Point mutations in a nanobody against a Campylobacterales nucleotidyltransferase domain

The target is a polymerase beta nucleotidyltransferase domain-containing protein from Campylobacterales.

Target sequence: MPILSQRQILEYLSEIKPQLKKDGINGIGLFGSYADGYADENSDIDIVVLADKEKFLYRLHAFKALDYLDQLKNKISKHFNKPVDICDFYSKQEIEKSKIVKGAIYV

Starting nanobody, numbered sequentially along the chain: QLQLVESGGGLVQAGGSMRLSCAASGFTNILISGWHRQAPGKQRELVAKILDDLTSYDDSVKGRFTISRDNTKNTVYLQMNSLKVEDTAVYYCAAVVNIRGRTQVYWGQGTQVTVSS

In silico complex, binder last:
Amino acid sequence: MPILSQRQILEYLSEIKPQLKKDGINGIGLFGSYADGYADENSDIDIVVLADKEKFLYRLHAFKALDYLDQLKNKISKHFNKPVDICDFYSKQEIEKSKIVKGAIYV
Amino acid sequence: QLQLVESGGGLVQAGGSMRLSCAASGFTNILISGWHRQAPGKQRELVAKILDDLTSYDDSVKGRFTISRDNTKNTVYLQMNSLKVEDTAVYYCAAVVNIRGRTQVYWGQGTQVTVSS
């Protein structure tokens, strides 16, 4: 199997982004070792989403929104056959304040 | 830690009023607050929720119940007016929070509301 690259991940995120936006996710990006260039065969894929608080979280009900994120995690994980972790935020200020997703590459 | 503590429940006659409080401690980013209730033999159901200025109510309580929030006390209220025997239930406070990039739901322990005829 070819080694999974940052470019392959970003291309897939770009492919799915239009549907995610219809569902209330305004941004999606890659962070962690794949974004920093230090990923190896044991690295997880670390994804950050910026979602619309009203459209995604409030109108979908919290449990449905959490289920959506879990299904998205599983979809990406199945596509690349690698563990995936998703962080969700509801404003750009939250992302900047968190520092957890520093250096994220958004598509 | 992270705690939601309900208070204000008890016994009240039909037609009466009661206010429930939910104090949140240890939380830094509550996105949605809400009240659920569970009557004997029934499933837990959403009664009311609030996000910023947006409020939503179950049809059975519209016009009688009002959810509100005091951000300075990190406390959410449920004002219940024109109470009916059918409102008898354990009322649970819920908070949808984001902790280090993870949205989670926390629950209080519940407070009993009993409406007598």

Every structure and every verdict on binding here comes from prediction, with nothing measured in the lab.

The first mutant, Q104->R in the nanobody's CDR3, comes out level with the starting design in the prediction. Neither glutamine nor arginine makes a lasting contact with the target, so the added positive charge appears to have no partner. The starting design remains the parent sequence, meaning the best design so far and the one each new mutant is made from.

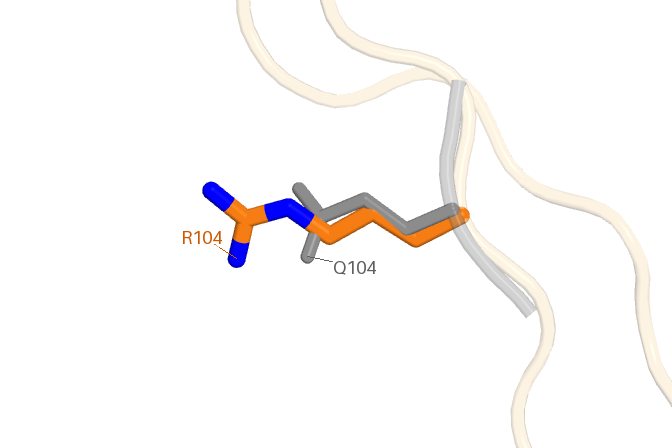
Q104->R has no target residue near enough to draw; close-ups show the old side chain in gray, the new one in orange and any target residues in blue. In every panel, a dashed line is a polar contact in that particular model; some don't hold up in repeat predictions, and the text doesn't count them.

N98->H, also in CDR3, comes out behind. The asparagine hydrogen-bonds to the backbone of target D88. Histidine keeps that bond and also rests against target D88, F89 and Y90. These added contacts do not explain the setback, though the ring may fit less comfortably than the smaller amide.

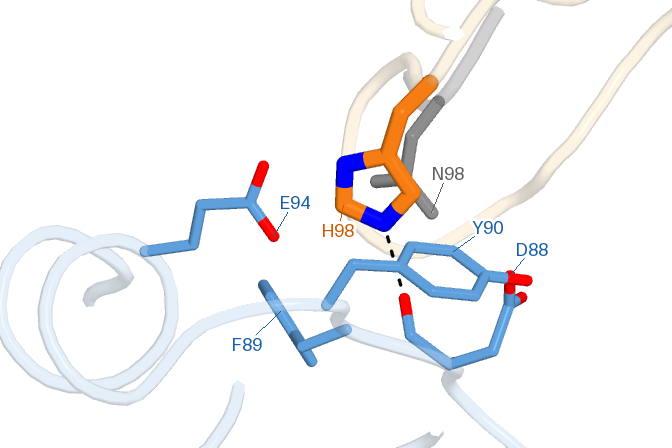
N98->H is shown with target D88, F89, Y90 and E94.

In CDR1, I32->L ties with the parent sequence and is not kept. Isoleucine lies against L57 and Y58 on a target helix, whereas leucine only grazes them, and the backbone of nanobody S56 loses its hydrogen bond to target Y58. The prediction seems to tolerate this looser arrangement.

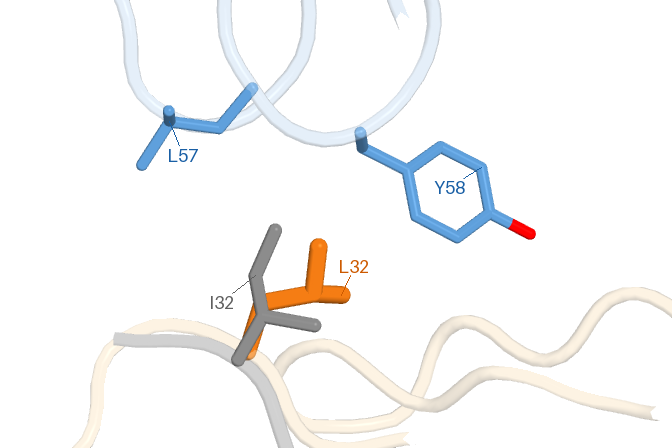
I32->L appears beside target L57 and Y58.

The CDR2 mutation L51->V falls far behind. Valine still touches target K53 and Y58, as leucine does, but other contacts slip. Nanobody I32 leaves target Y58, nanobody V96 leaves target A62, and the bond from the nanobody's S56 backbone to Y58 disappears. A shorter side chain that branches close to the backbone may change how the whole surface seats.

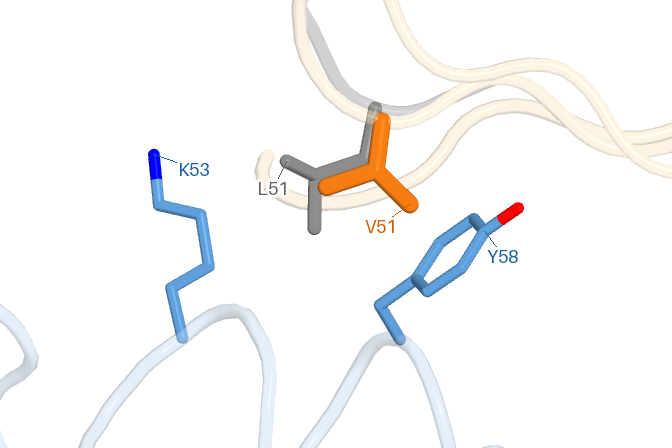
L51->V is drawn with target K53 and Y58.

T103->Y in CDR3 comes out far behind the parent sequence. Threonine touches target L66, hydrogen-bonds through its hydroxyl to target D88 and Y90, and also bonds to D88 through its backbone. With tyrosine, the nanobody cannot be placed reliably on the target, so there are no new contacts to interpret. The ring is plausibly too large for the space.

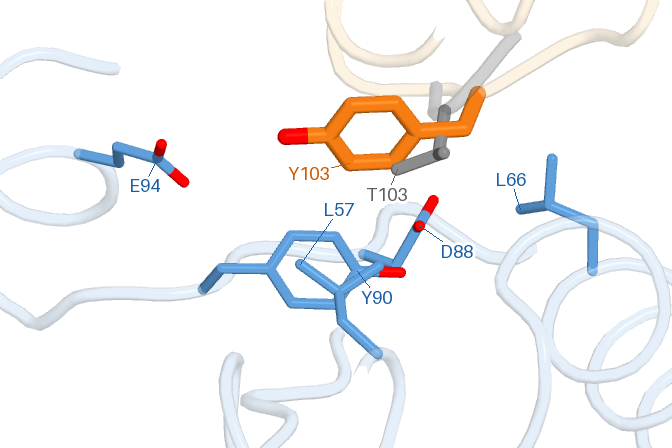
T103->Y is shown among target L57, L66, D88, Y90 and E94.

S56->D in CDR2 comes out ahead in the prediction. Serine meets the target only through a backbone hydrogen bond to Y58. Aspartate keeps that bond, adds a side-chain hydrogen bond and packing with Y58, and forms a salt bridge with target R59. A negative charge beside this tyrosine and arginine probably accounts for the gain. This mutant becomes the parent sequence.

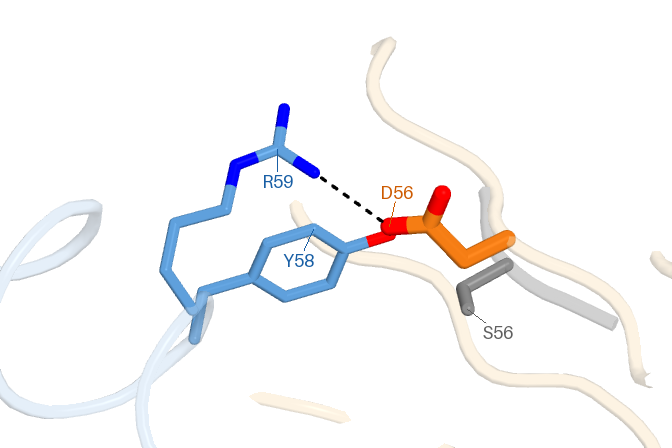
S56->D appears with target Y58 and R59.

With T103->H, the design lands far behind the new parent sequence. Like threonine, histidine hydrogen-bonds to target D88 and Y90, and it also reaches target A65, L69 and the backbone of L66. Elsewhere, nanobody I32, H36 and L46 settle against target F63, while I32 and the backbones of L54 and D56 lose contacts with target Y58. Since the local hydrogen bonds survive, the ring's bulk is the likelier problem.

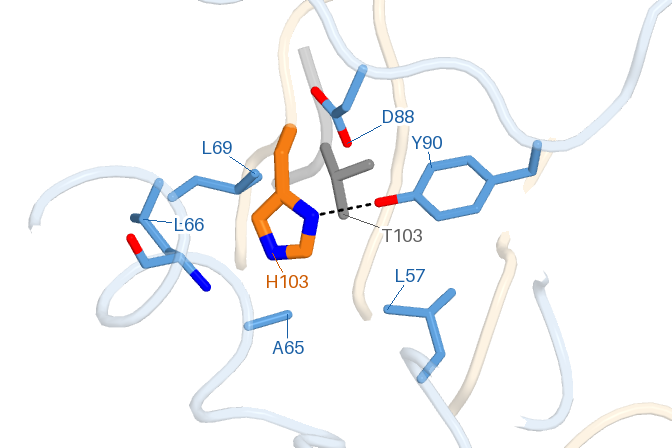
T103->H is drawn among target L57, A65, L66, L69, D88 and Y90.

N98->Y trails by a wide margin. The parent's asparagine bonds to the backbone of target D88, but the mutant yields no trustworthy model of the complex. Taken with the milder loss for histidine, this suggests that position 98 fares worse as its side chain grows.

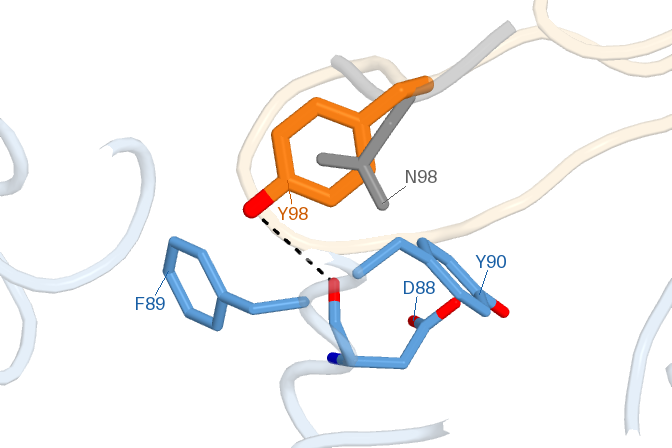
N98->Y is shown beside target D88, F89 and Y90.

The prediction puts G101->K, another CDR3 mutation, far behind. The glycine backbone hydrogen-bonds directly to the backbone of D88 in a target strand, while the lysine mutant's placement is too uncertain to read. Glycine allows close approaches and backbone angles that other residues find difficult, and the loop may depend on that freedom here.

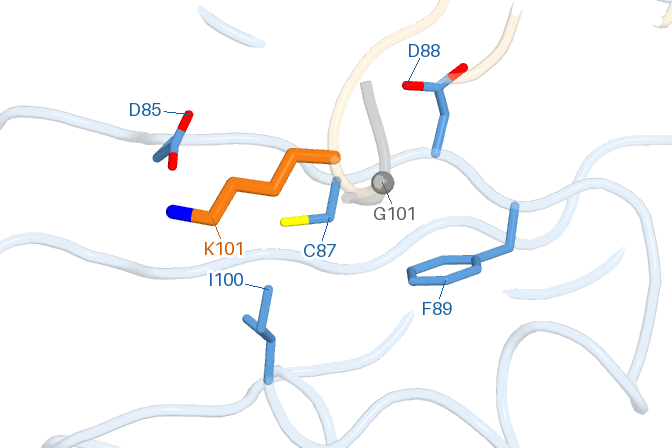
G101->K appears with target D85, C87, D88, F89 and I100.

Next door, R102->V comes out behind. Arginine forms a salt bridge with target D85, whereas the short, uncharged valine merely brushes target D88. Losing the charge pair along this acidic strand is the likely cost.

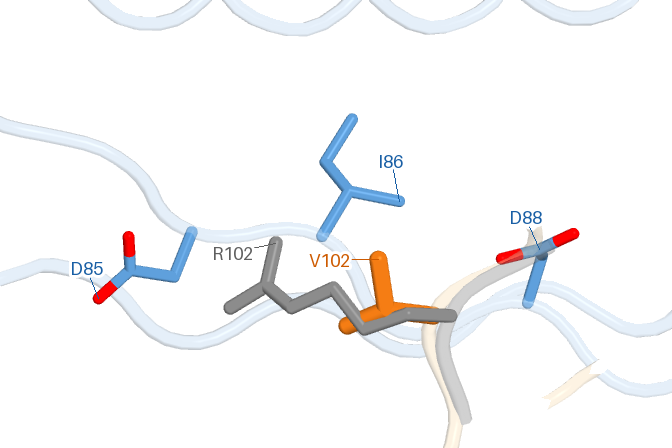
R102->V is drawn with target D85, I86 and D88.

T103->V finishes far behind the parent sequence. Valine has nearly the shape of threonine, with a methyl in place of the hydroxyl. It keeps the backbone bond to target D88 and sits against target L57, L66, D88 and Y90, but the side-chain hydrogen bonds are gone. Extra nonpolar contact apparently cannot make up for taking a polar partner away from the aspartate.

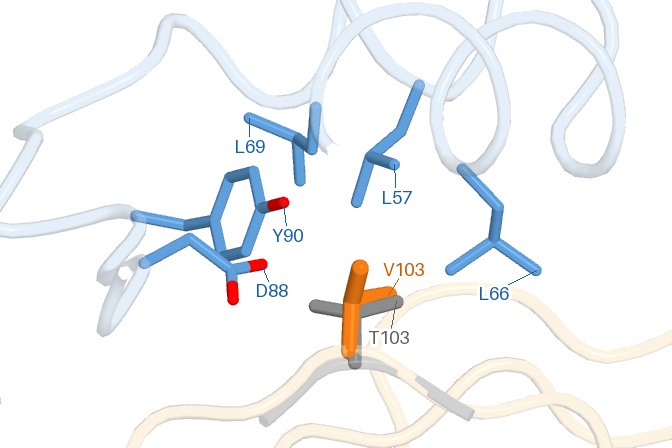
T103->V is shown among target L57, L66, L69, D88 and Y90.

T103->I also comes out far behind. Isoleucine presses against target L57, L66 and Y90 but makes none of threonine's hydrogen bonds, even the backbone bond to target D88. It seems to combine both drawbacks seen at this position, added bulk and lost polarity.

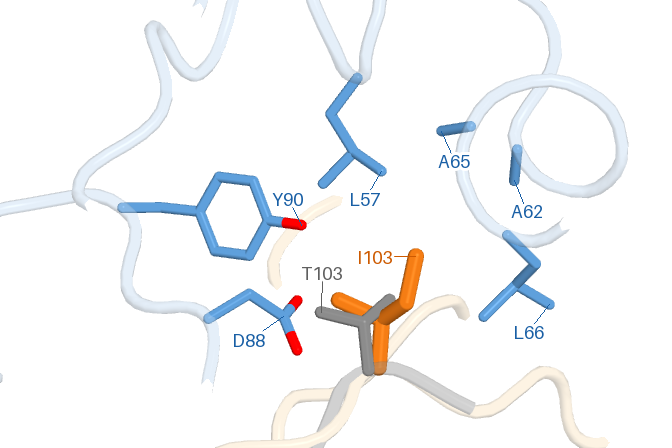
T103->I appears among target L57, A62, A65, L66, D88 and Y90.

Back in CDR2, T55->I leaves the prediction about where it is. In the current parent sequence, threonine only skims target Y58. In the mutant, the backbones of nanobody I55 and K49 both hydrogen-bond to that tyrosine. The new bonds do not involve the isoleucine side chain, which may be why its identity matters little. Threonine stays.

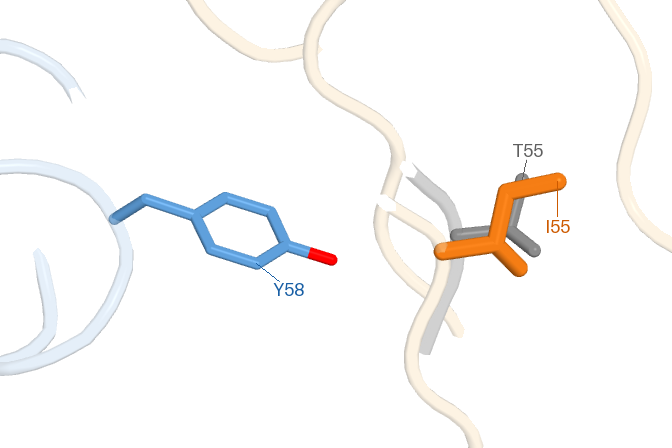
T55->I is drawn beside target Y58.

Its neighbor L54->Y comes out behind. Both leucine and tyrosine lie against target E54 and Y58, but the mutant lacks the backbone hydrogen bond from position 54 to Y58. The larger ring finds no new partner and may sit less easily against the helix.

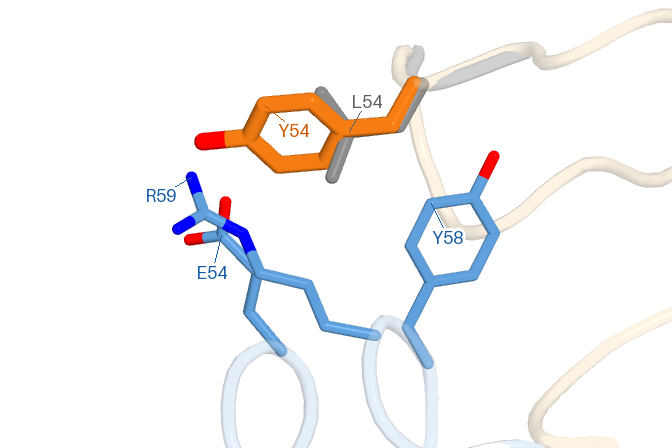
L54->Y is shown with target E54, Y58 and R59.

T103->S moves ahead of the parent sequence. Serine retains the backbone and side-chain hydrogen bonds to target D88, while giving up threonine's contacts with target L66 and Y90. Farther away, nanobody I32 shifts from target Y58 to A62 and F63, nanobody H36 meets F63, and the backbones of nanobody L54 and D56 lose their bonds to Y58.

Much of that shift also occurs with histidine at 103, so it is unlikely to explain the gain alone. The reading that fits all the substitutions here is that the site favors a side chain both small and able to hydrogen-bond to D88. The parent sequence now carries S56->D and T103->S.

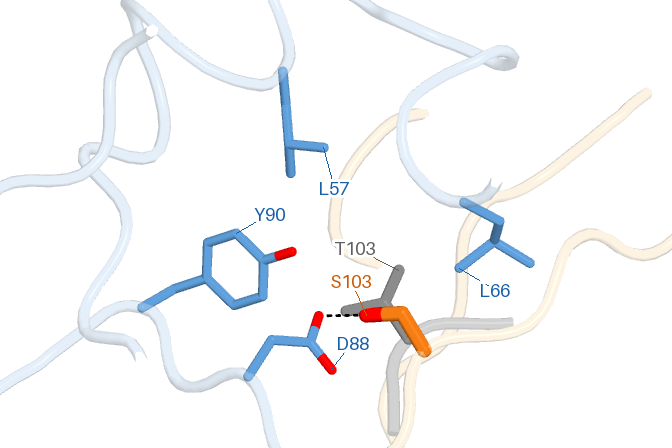
T103->S appears with target L57, L66, D88 and Y90.

V105->T in CDR3 comes out about even and is set aside. Valine in this parent sequence rests on target L66, while the similarly shaped but more polar threonine makes only glancing contact with target F63 and L66. Valine's contact there seems to contribute little.

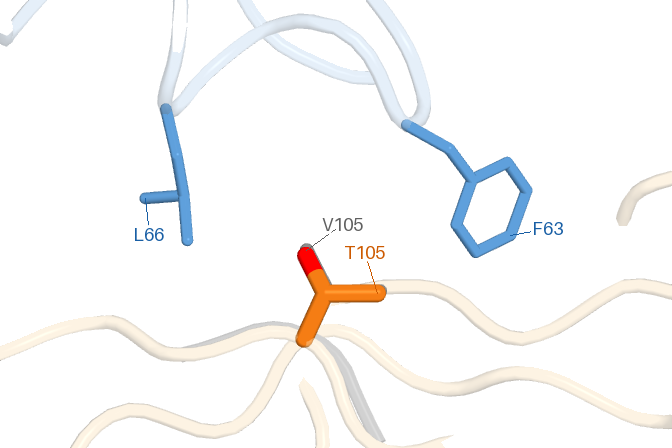
V105->T is drawn beside target F63 and L66.

At the same position, V105->L comes out ahead. Leucine trades valine's contact with target L66 for one with the ring of target F63. Its longer nonpolar side chain probably covers the phenylalanine in a way that neither valine nor threonine manages in this arrangement. The mutation joins the parent sequence.

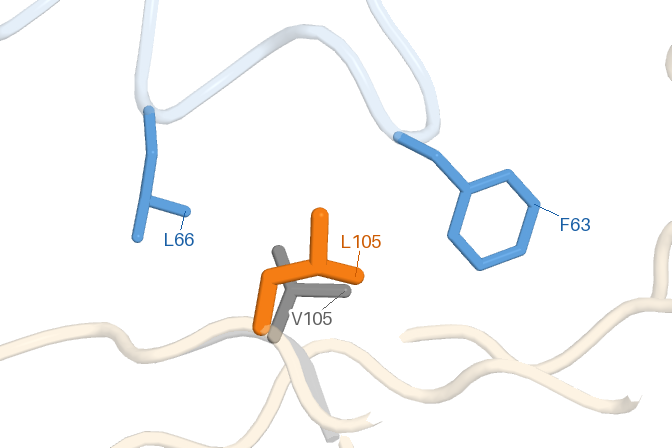
V105->L is shown with target F63 and L66.

L31->F in CDR1 drops far behind in the prediction. Leucine nestles against target L57 and Y90, and phenylalanine keeps both while also reaching target K53. Nanobody I32 regains contact with target Y58 as nanobody D56 loses it. These changes do not clearly explain so large a loss, although the rigid ring may crowd a space that leucine already fills.

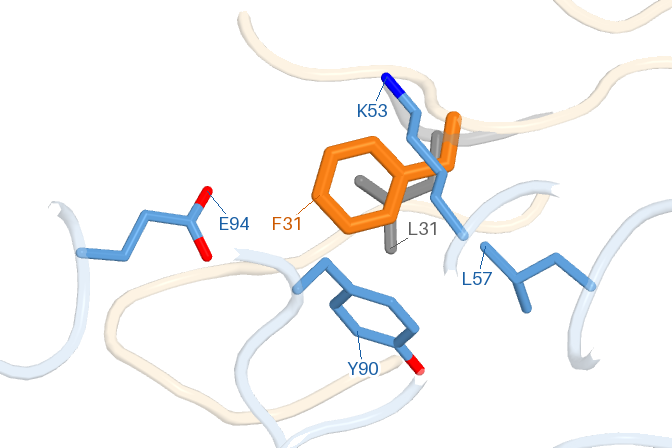
L31->F appears among target K53, L57, Y90 and E94.

L51->Y in CDR2 comes out far behind as well. Leucine here touches target K53, L57 and Y58, and tyrosine exchanges L57 for E54. Despite some new contacts elsewhere, nanobody L54 and T55 lose their hold on target Y58, and nanobody L46 comes away from target F63. With both valine and tyrosine far behind, position 51 appears to need something close to leucine's size and shape.

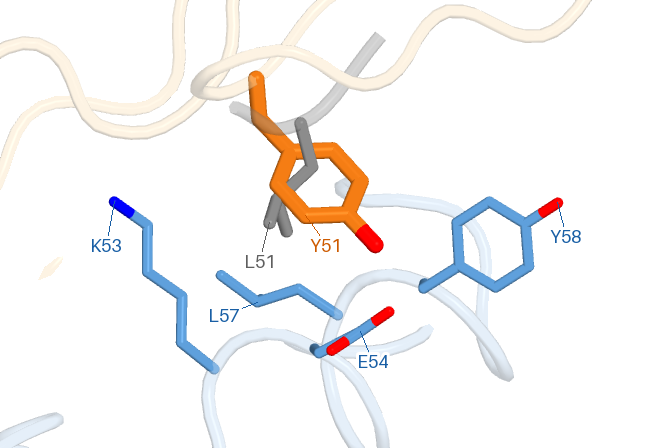
L51->Y is drawn with target K53, E54, L57 and Y58.

The best design overall carries S56->D, T103->S and V105->L. It comes out far ahead of the starting nanobody in the prediction, and its interface is modelled with confidence.

Final sequence: QLQLVESGGGLVQAGGSMRLSCAASGFTNILISGWHRQAPGKQRELVAKILDDLTDYDDSVKGRFTISRDNTKNTVYLQMNSLKVEDTAVYYCAAVVNIRGRSQLYWGQGTQVTVSS

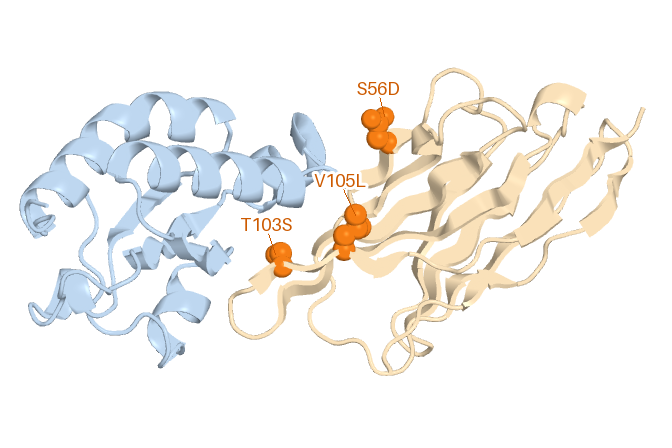
The final complex is shown with the target in pale blue, the nanobody in pale orange and the side chains that differ from the start as orange spheres.

The predictions favor a binder that meets the target's acidic strand with a close, polar fit. Nanobody N98, G101 and S103 all hydrogen-bond to target D88, and the preferred residues are a compact amide at 98, glycine at 101 and a small hydroxyl side chain at 103, with serine ahead of threonine. Arginine at 102 supplies a positive charge for target D85.

Along the target's helices and the loop bearing F63, the predictions mostly favor medium-sized nonpolar side chains. Nanobody leucines at 31, 51 and 54 together cover target K53, E54, L57, Y58 and nearby Y90, while leucine at 105 joins nanobody I32, H36, L46, A94 and V96 around target F63. Nanobody K49 bonds to the backbone of target Y58, and nanobody D52 pairs with target K53, though no mutant tests either. Aspartate is favored over serine at 56, but in the final model it only rests against Y58, so its salt bridge to target R59 should not be counted on.

The changes to avoid, according to these predictions, are aromatic rings at nanobody positions 31, 51, 54, 98 and 103, shortening leucine 51 to valine, replacing glycine 101 with a long side chain, removing the charge at 102 and putting a nonpolar residue at 103. Several of these touch more of the target and still come out behind, so matching the size and polarity of each site appears to matter more than adding contacts.